Side-chain swaps in a nanobody against a Lacal_2735 family protein

The target, a bacterial Lacal_2735 family protein: MFGWLRRNPKKKLELQYAQKLEAARDAQRNGDIQSFATLTSEAEEILKELDRLAEAAQDDCGQA

The starting binder, a 124-residue nanobody: QVQLVETGGGLVQPGGSLRLSCTASGFSFKFYVMNWVRQAPGKGLEWLSGIGYNPDQTSYADSVKGRFTISRDNAKNTLYLQMNSLQPDDTAVYFCARARTFFISKSIDAFDYWGQGTQVTVSS

In silico complex, binder last:
Amino acid sequence: MFGWLRRNPKKKLELQYAQKLEAARDAQRNGDIQSFATLTSEAEEILKELDRLAEAAQDDCGQA
Amino acid sequence: QVQLVETGGGLVQPGGSLRLSCTASGFSFKFYVMNWVRQAPGKGLEWLSGIGYNPDQTSYADSVKGRFTISRDNAKNTLYLQMNSLQPDDTAVYFCARARTFFISKSIDAFDYWGQGTQVTVSS
């Protein structure tokens, strides 16, 4: 049983980011300016969290 | 801390090829639009190519279409520029740059982090 593979918060954020950008592209094609603005704002928040996680991992890897 | 480091520059004869690499750290590389820009001696910055978070989404300046190929390896946090059929006019410092935009844009004003650059010299 590989329970630790099911719990990956970074992977969850990455999936959410991709889904937000695909939805934003759909909103743009449909001329839905409100949804496009909302979805890209949410994508920006996810990307900031992913960058925070990437920066923290870099600090941890400095032990070797 | 965001870092971008270009490598692979050097001296090459006209008609030759080089592959440039840009290694990224300190951010989630695979989700950013990435770009190559060059600066020839005594000239301004020239945008060359960009690649989206989806690696199939690429765009090229007319000056390099058909000769240069942008690609990325997200597992290695590395951006590439394959340069073929190099000519003396391609002599420049080549930079990789991270865009703030979610989709490819050739507007250099949208690039928030830059590498130090790598020199490419095309001469016989």

The site is helical. It mixes nonpolar and aromatic target residues, such as Tyr17, Leu21, Phe36, Leu47 and Leu50, with polar and charged ones, such as Glu14, Arg25, Asp51, Glu55 and Gln58. Numbering runs sequentially along each chain and follows no antibody scheme.

All structures and binding effects here are computed, and none has been checked by experiment. Each variant makes swaps in the binder and is compared with the parent sequence, the best design so far. At first this is the starting nanobody, which has no reliable placement on the target.

1. Problem: Would you rate S28H with F31L, both in CDR1, as positive, negative or null for affinity? Solution: Null, by prediction. Neither the variant nor the parent sequence has a dependable position on the target, so there are no contacts to interpret. The parent sequence stays.

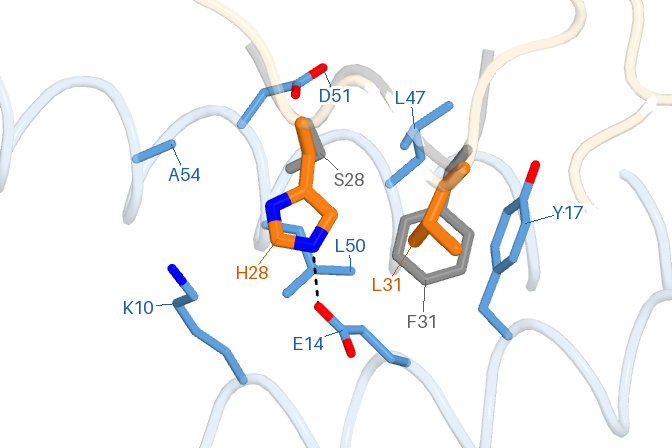
F31L and S28H, with old side chains in gray, new ones in orange, and target residues including Tyr17, Leu50 and Asp51 in blue. Throughout, dashed lines are the polar contacts of just the one model drawn; the discussion ignores those that don't recur across predictions.

2. Problem: In your view, does S28W in CDR1 make the binder stick better? Solution: No, predicted binding is worse. A large aromatic side chain replaces a small polar one, but with neither design reliably placed, the cause is unknown. The swap is dropped.

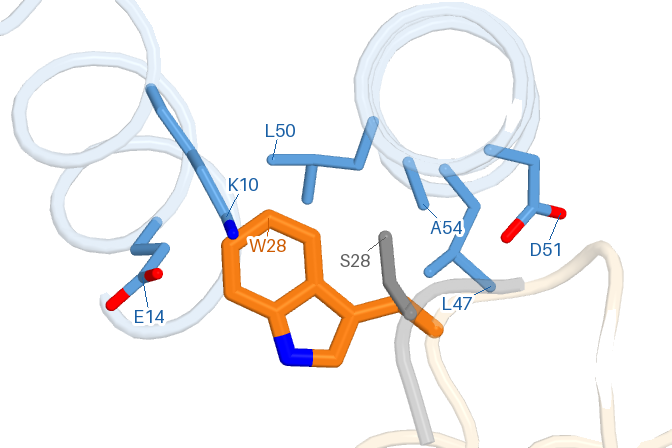
S28W, with target residues including Lys10, Glu14, Leu50 and Asp51.

3. Problem: Would S28T with K30F, both in CDR1, disrupt binding? Solution: Yes, binding is predicted to suffer. The variant adds a branch at position 28 and trades a positive charge for a ring at position 30. Its placement remains uncertain, so contacts offer no explanation, and neither swap is kept.

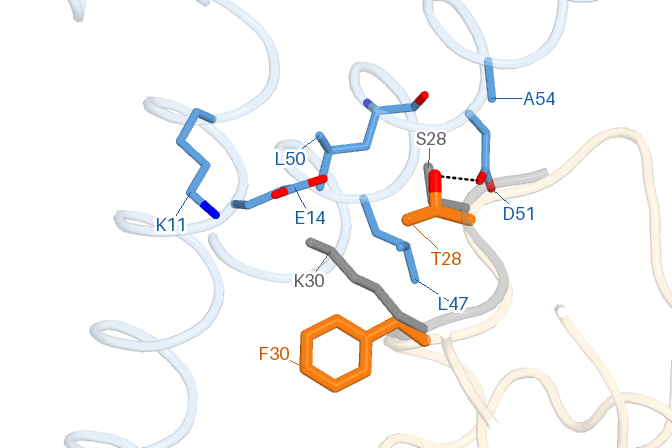
S28T and K30F, with target residues including Lys11, Glu14, Leu50 and Asp51.

4. Problem: Is binding preserved, improved or reduced following Y53E in CDR2 and F103I in CDR3? Solution: Reduced, according to the prediction. Two aromatic rings go at once and a negative charge arrives, but there is no trustworthy complex to show which change matters. Both swaps are discarded.

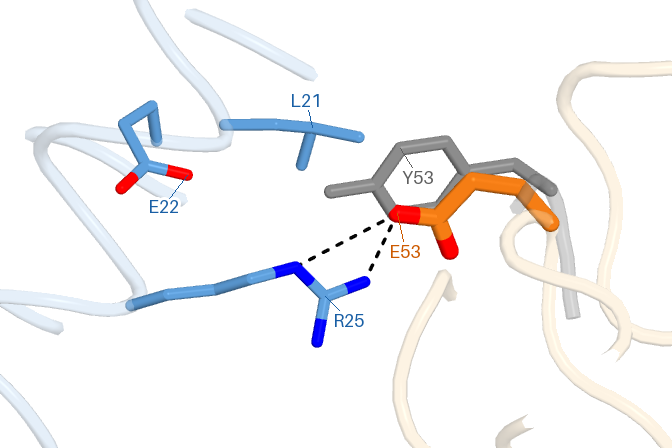
Y53E, with target Leu21, Glu22 and Arg25.

5. Problem: Might Y32H in CDR1 with F102L in CDR3 make this a weaker binder? Solution: Not weaker; it is predicted to be stronger, in fact. The nanobody now takes a defined position. Its His32 rests against target Leu47 and Asp51 and hydrogen-bonds to that aspartate, while its Leu102 nestles among target Leu21, Thr40, Ala43 and Glu44. A compact polar ring plausibly suits a spot that is part greasy and part acidic, and leucine may fit the helical surface better than a flat ring. Neither swap is tested alone, and both enter the parent sequence.

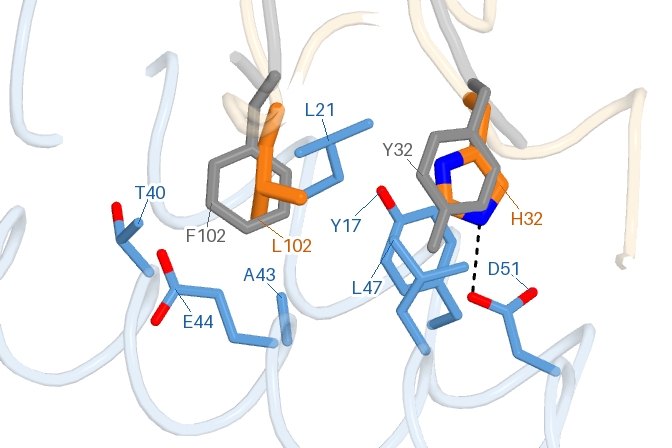
F102L and Y32H, with target residues including Leu21, Ala43, Leu47 and Asp51.

6. Problem: Is the variant with Y53V in CDR2 and L102Q in CDR3 predicted to bind more strongly? Solution: No, it is predicted to bind far more weakly. In the parent sequence, binder Tyr53 covers target Ala18 and Leu21, and binder Leu102 meets that same leucine. The variant loses its defined placement altogether. Shrinking one side chain and making the other polar probably undermines a shared hydrophobic patch. The parent sequence stands.

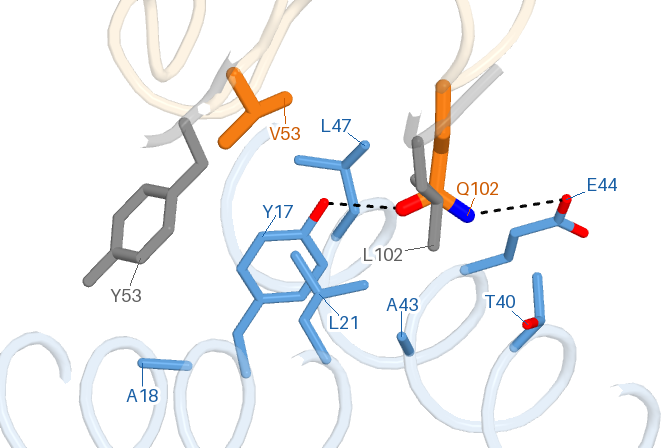
L102Q and Y53V, with target residues including Ala18, Leu21, Thr40 and Ala43.

7. Problem: Are G26F in CDR1 and P55G in CDR2 together positive, negative or null for affinity? Solution: Positive, by prediction. Binder Gly26 only grazes target Asp51, Glu55 and Gln58, whereas Phe26 lies against Gln58 and hydrogen-bonds to it through the backbone. Binder position 55 makes no lasting contact before or after, and binder Leu102 slips off target Thr40. The new packing may explain the gain, but so might a more flexible CDR2. Both swaps are carried forward.

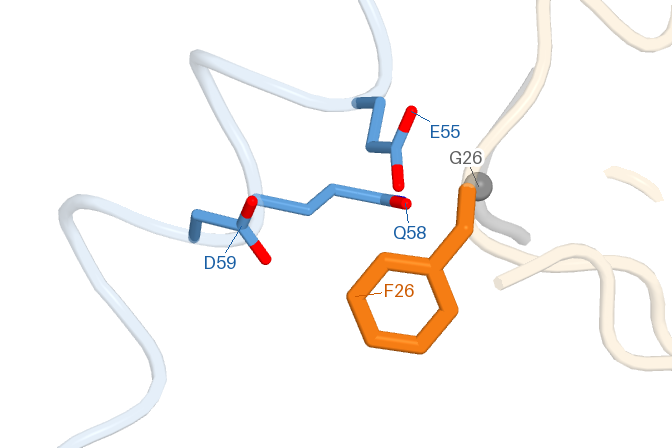
G26F, with target Glu55, Gln58 and Asp59.

8. Problem: Would you say that F26Y with S28R, both in CDR1, makes the binder stick better? Solution: No, modelled binding gets worse. Binder Tyr26 repeats the contacts of phenylalanine. Binder Arg28 keeps serine's packing against target Leu50 and its backbone hydrogen bond to target Asp51. It adds a salt bridge to target Glu14, but also presses against positively charged target Lys10. Repulsion or crowding may outweigh the bridge, though the tyrosine cannot be ruled out. Neither swap is kept.

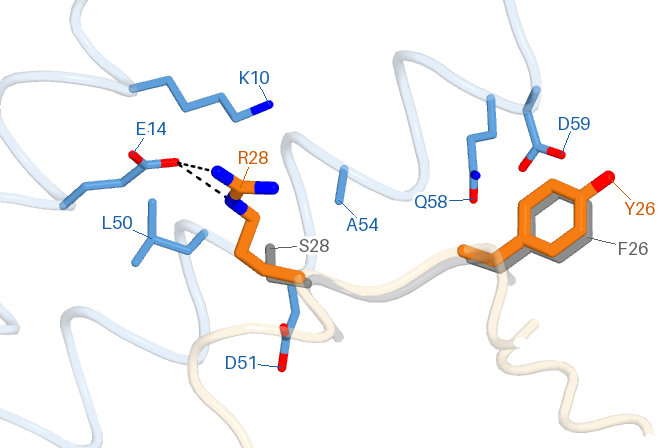
S28R and F26Y, with target residues including Lys10, Glu14, Asp51 and Gln58.

9. Problem: Would S28A in CDR1 disrupt binding? Solution: No, it is predicted to enhance binding. Like serine, binder Ala28 sits against target Leu50 and hydrogen-bonds through its backbone to target Asp51. That bond needs no hydroxyl, and a methyl group is plausibly a better neighbor for leucine. The gain comes despite losing a salt bridge from binder Lys30 to target Glu14 and a hydrogen bond from binder Gln57 to target Arg25. Ala28 joins the parent sequence.

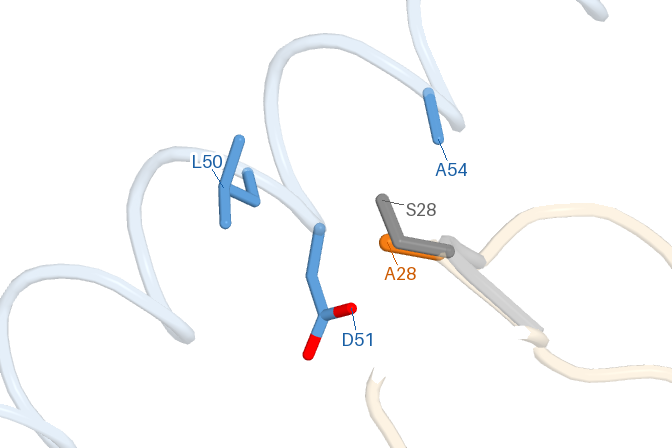
S28A, with target Leu50, Asp51 and Ala54.

10. Problem: Is binding preserved, improved or reduced following R98N in CDR3? Solution: Greatly reduced, in the prediction. Binder Arg98 only brushes target Asp51, and Asn98 has no persistent contact. Binder Lys30 even regains its bridge to target Glu14, and binder Leu102 reaches target Tyr17. The contacts do not explain the loss. Arginine may support the loop's shape or complement the acidic site from a distance, and it stays.

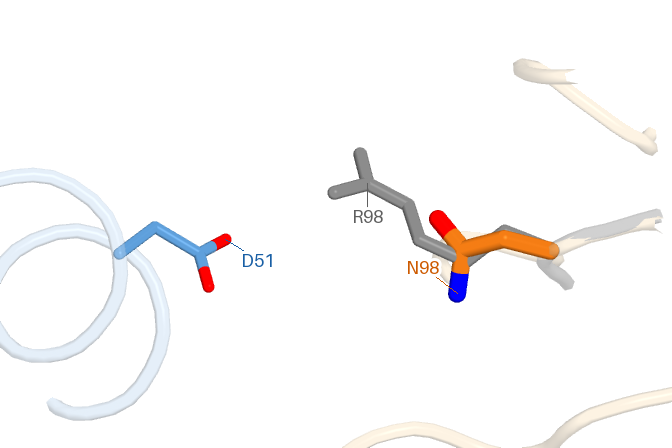
R98N, with target Asp51.

11. Problem: Can you tell whether F26G in CDR1 with Y53H in CDR2 makes a weaker binder? Solution: Yes, a much weaker one is predicted. Binder Gly26 keeps the backbone hydrogen bond to target Gln58 but gives up the ring's packing against target Glu55 and Gln58. Binder His53 meets only target Leu21, where tyrosine now spans Tyr17, Ala18 and Leu21. Lost packing is the likely cause, although each swap's share is unknown. Both are rejected.

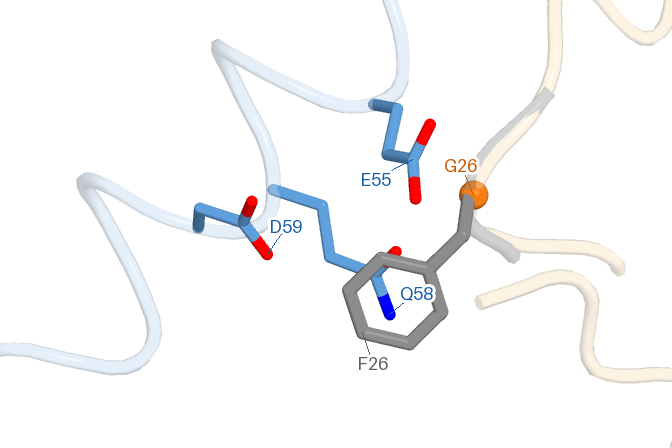
F26G, with target Glu55, Gln58 and Asp59.

12. Problem: Is the variant with K30M in CDR1 and D56S in CDR2 predicted to bind more strongly? Solution: No, its predicted binding is comparable. Binder Lys30's faint contact with target Glu14 disappears, as does the salt bridge from binder Asp56 to target Arg25. Meanwhile, binder Arg98 forms a bridge to target Asp51. The bridges may offset each other, or both may be worth little in competition with water. The parent sequence is unchanged.

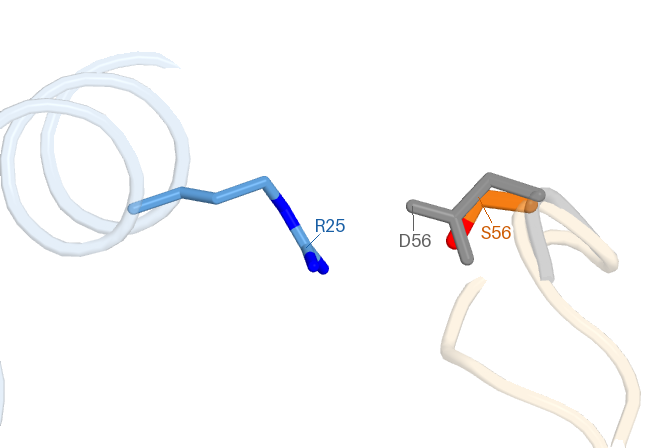
D56S, with target Arg25.

13. Problem: How would you rate Y53N in CDR2 with K106P in CDR3 for affinity: positive, negative or null? Solution: Negative, as computed. Binder Asn53 merely skims target Tyr17 and Leu21, so most of tyrosine's packing is gone. The bridge from binder Asp56 to target Arg25 breaks, while that from binder Lys30 to target Glu14 returns. A short polar side chain probably covers this patch poorly. Binder position 106 has no stable contact either way, though proline could reshape its loop. Both swaps are dropped.

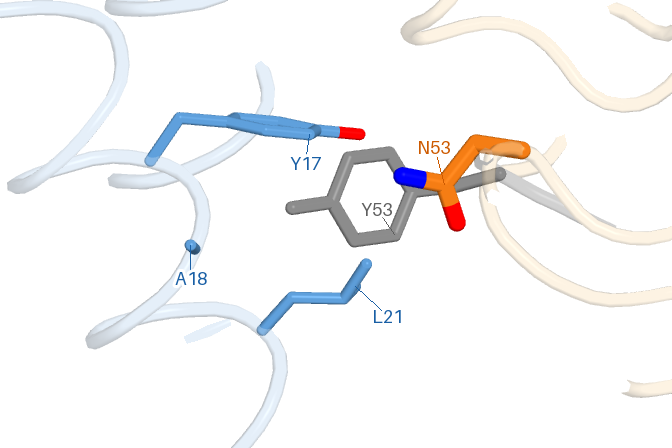
Y53N, with target Tyr17, Ala18 and Leu21.

14. Problem: Do you think F27H in CDR1 with Y53L in CDR2 makes the binder stick better? Solution: No, predicted binding is far worse. In the parent sequence, binder Phe27 lightly touches target Asp51, Ala54 and Gln58, and binder Tyr53 covers the patch around target Leu21. The variant cannot be placed reliably. Hydrophobicity alone may be insufficient at position 53, or Phe27 may brace CDR1 from within. Neither swap goes forward.

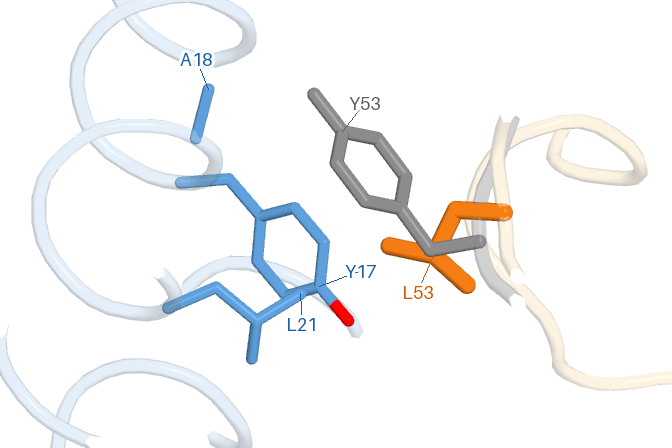
Y53L, with the variant laid onto the parent sequence's pose beside target Tyr17, Ala18 and Leu21.

15. Problem: Would Q57Y in CDR2 disrupt binding? Solution: No, modelled binding looks undisturbed. Binder Gln57 has no lasting contact, and Tyr57 only just reaches target Arg25. A ring at the rim presumably buries too little surface to matter. The parent sequence keeps its glutamine.

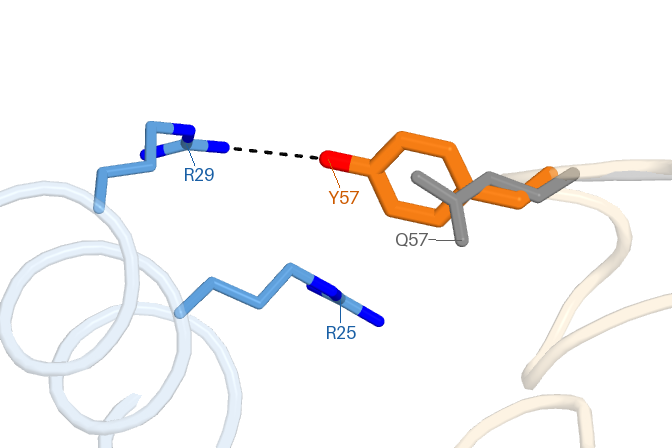
Q57Y, with target Arg25 and Arg29.

16. Problem: Is binding preserved, improved or reduced following L102T in CDR3? Solution: Reduced, by prediction. In the current parent sequence, binder Leu102 fits against target Leu21, Thr40, Ala43 and Glu44. Threonine picks up target Tyr17 but loses Thr40 and Ala43, and neighboring binder Phe103 comes away from target Leu21 and Arg25. A new bridge from binder Arg98 to target Asp51 does not compensate. The shorter, more polar side chain seems to loosen this part of the loop, and leucine stays.

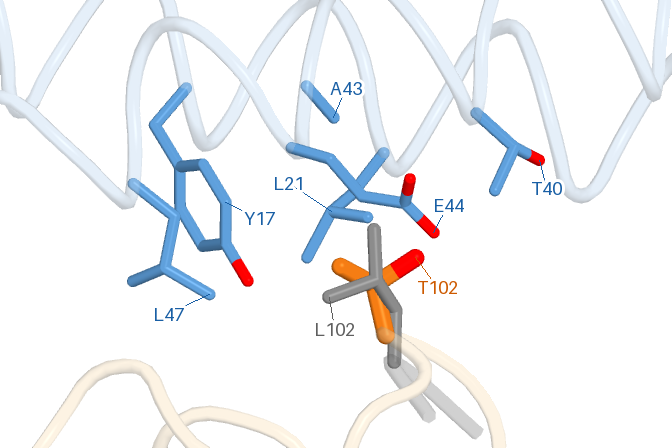
L102T, with target residues including Tyr17, Leu21, Thr40, Ala43 and Glu44.

The best design is variant 9, which carries G26F, S28A, Y32H, P55G and F102L. It is predicted to bind far better than the start, with moderate confidence in its modelled interface.

Its sequence: QVQLVETGGGLVQPGGSLRLSCTASFFAFKFHVMNWVRQAPGKGLEWLSGIGYNGDQTSYADSVKGRFTISRDNAKNTLYLQMNSLQPDDTAVYFCARARTLFISKSIDAFDYWGQGTQVTVSS

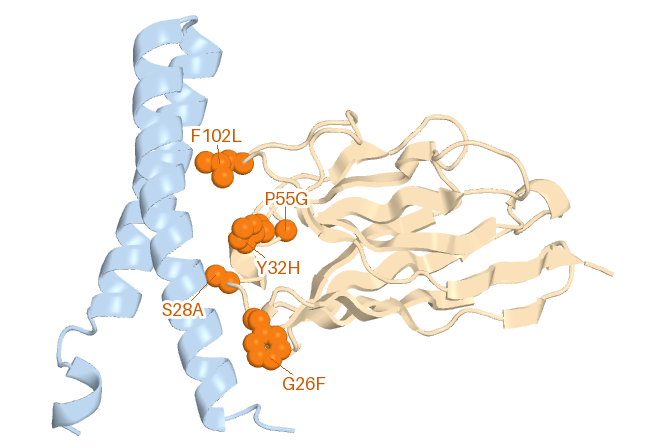
The whole final complex, with the target in pale blue, the binder in pale orange and side chains that differ from the start as orange spheres.

The predictions favor a binder that covers the patch around target Leu21 with nonpolar and aromatic side chains. Binder Tyr53 spans target Tyr17, Ala18 and Leu21, binder Leu102 extends to target Thr40 and Ala43, and binder Phe103 reaches target Arg25 and Phe36. A single swap supports leucine over threonine at position 102. Every variant replacing Tyr53 fares worse, though each also carries a second swap.

In CDR1, they favor a small nonpolar Ala28 against target Leu50 and, on the evidence of paired swaps, Phe26 against target Glu55 and Gln58 and His32 hydrogen-bonded to target Asp51. Binder Phe31 adds packing against target Glu14, Tyr17 and Leu50.

They argue against polar side chains at binder position 102, smaller ones at 53, and probably tryptophan or arginine at 28. They also favor keeping binder Arg98 despite its slight contact, and give no reason to trade close packing for another salt bridge.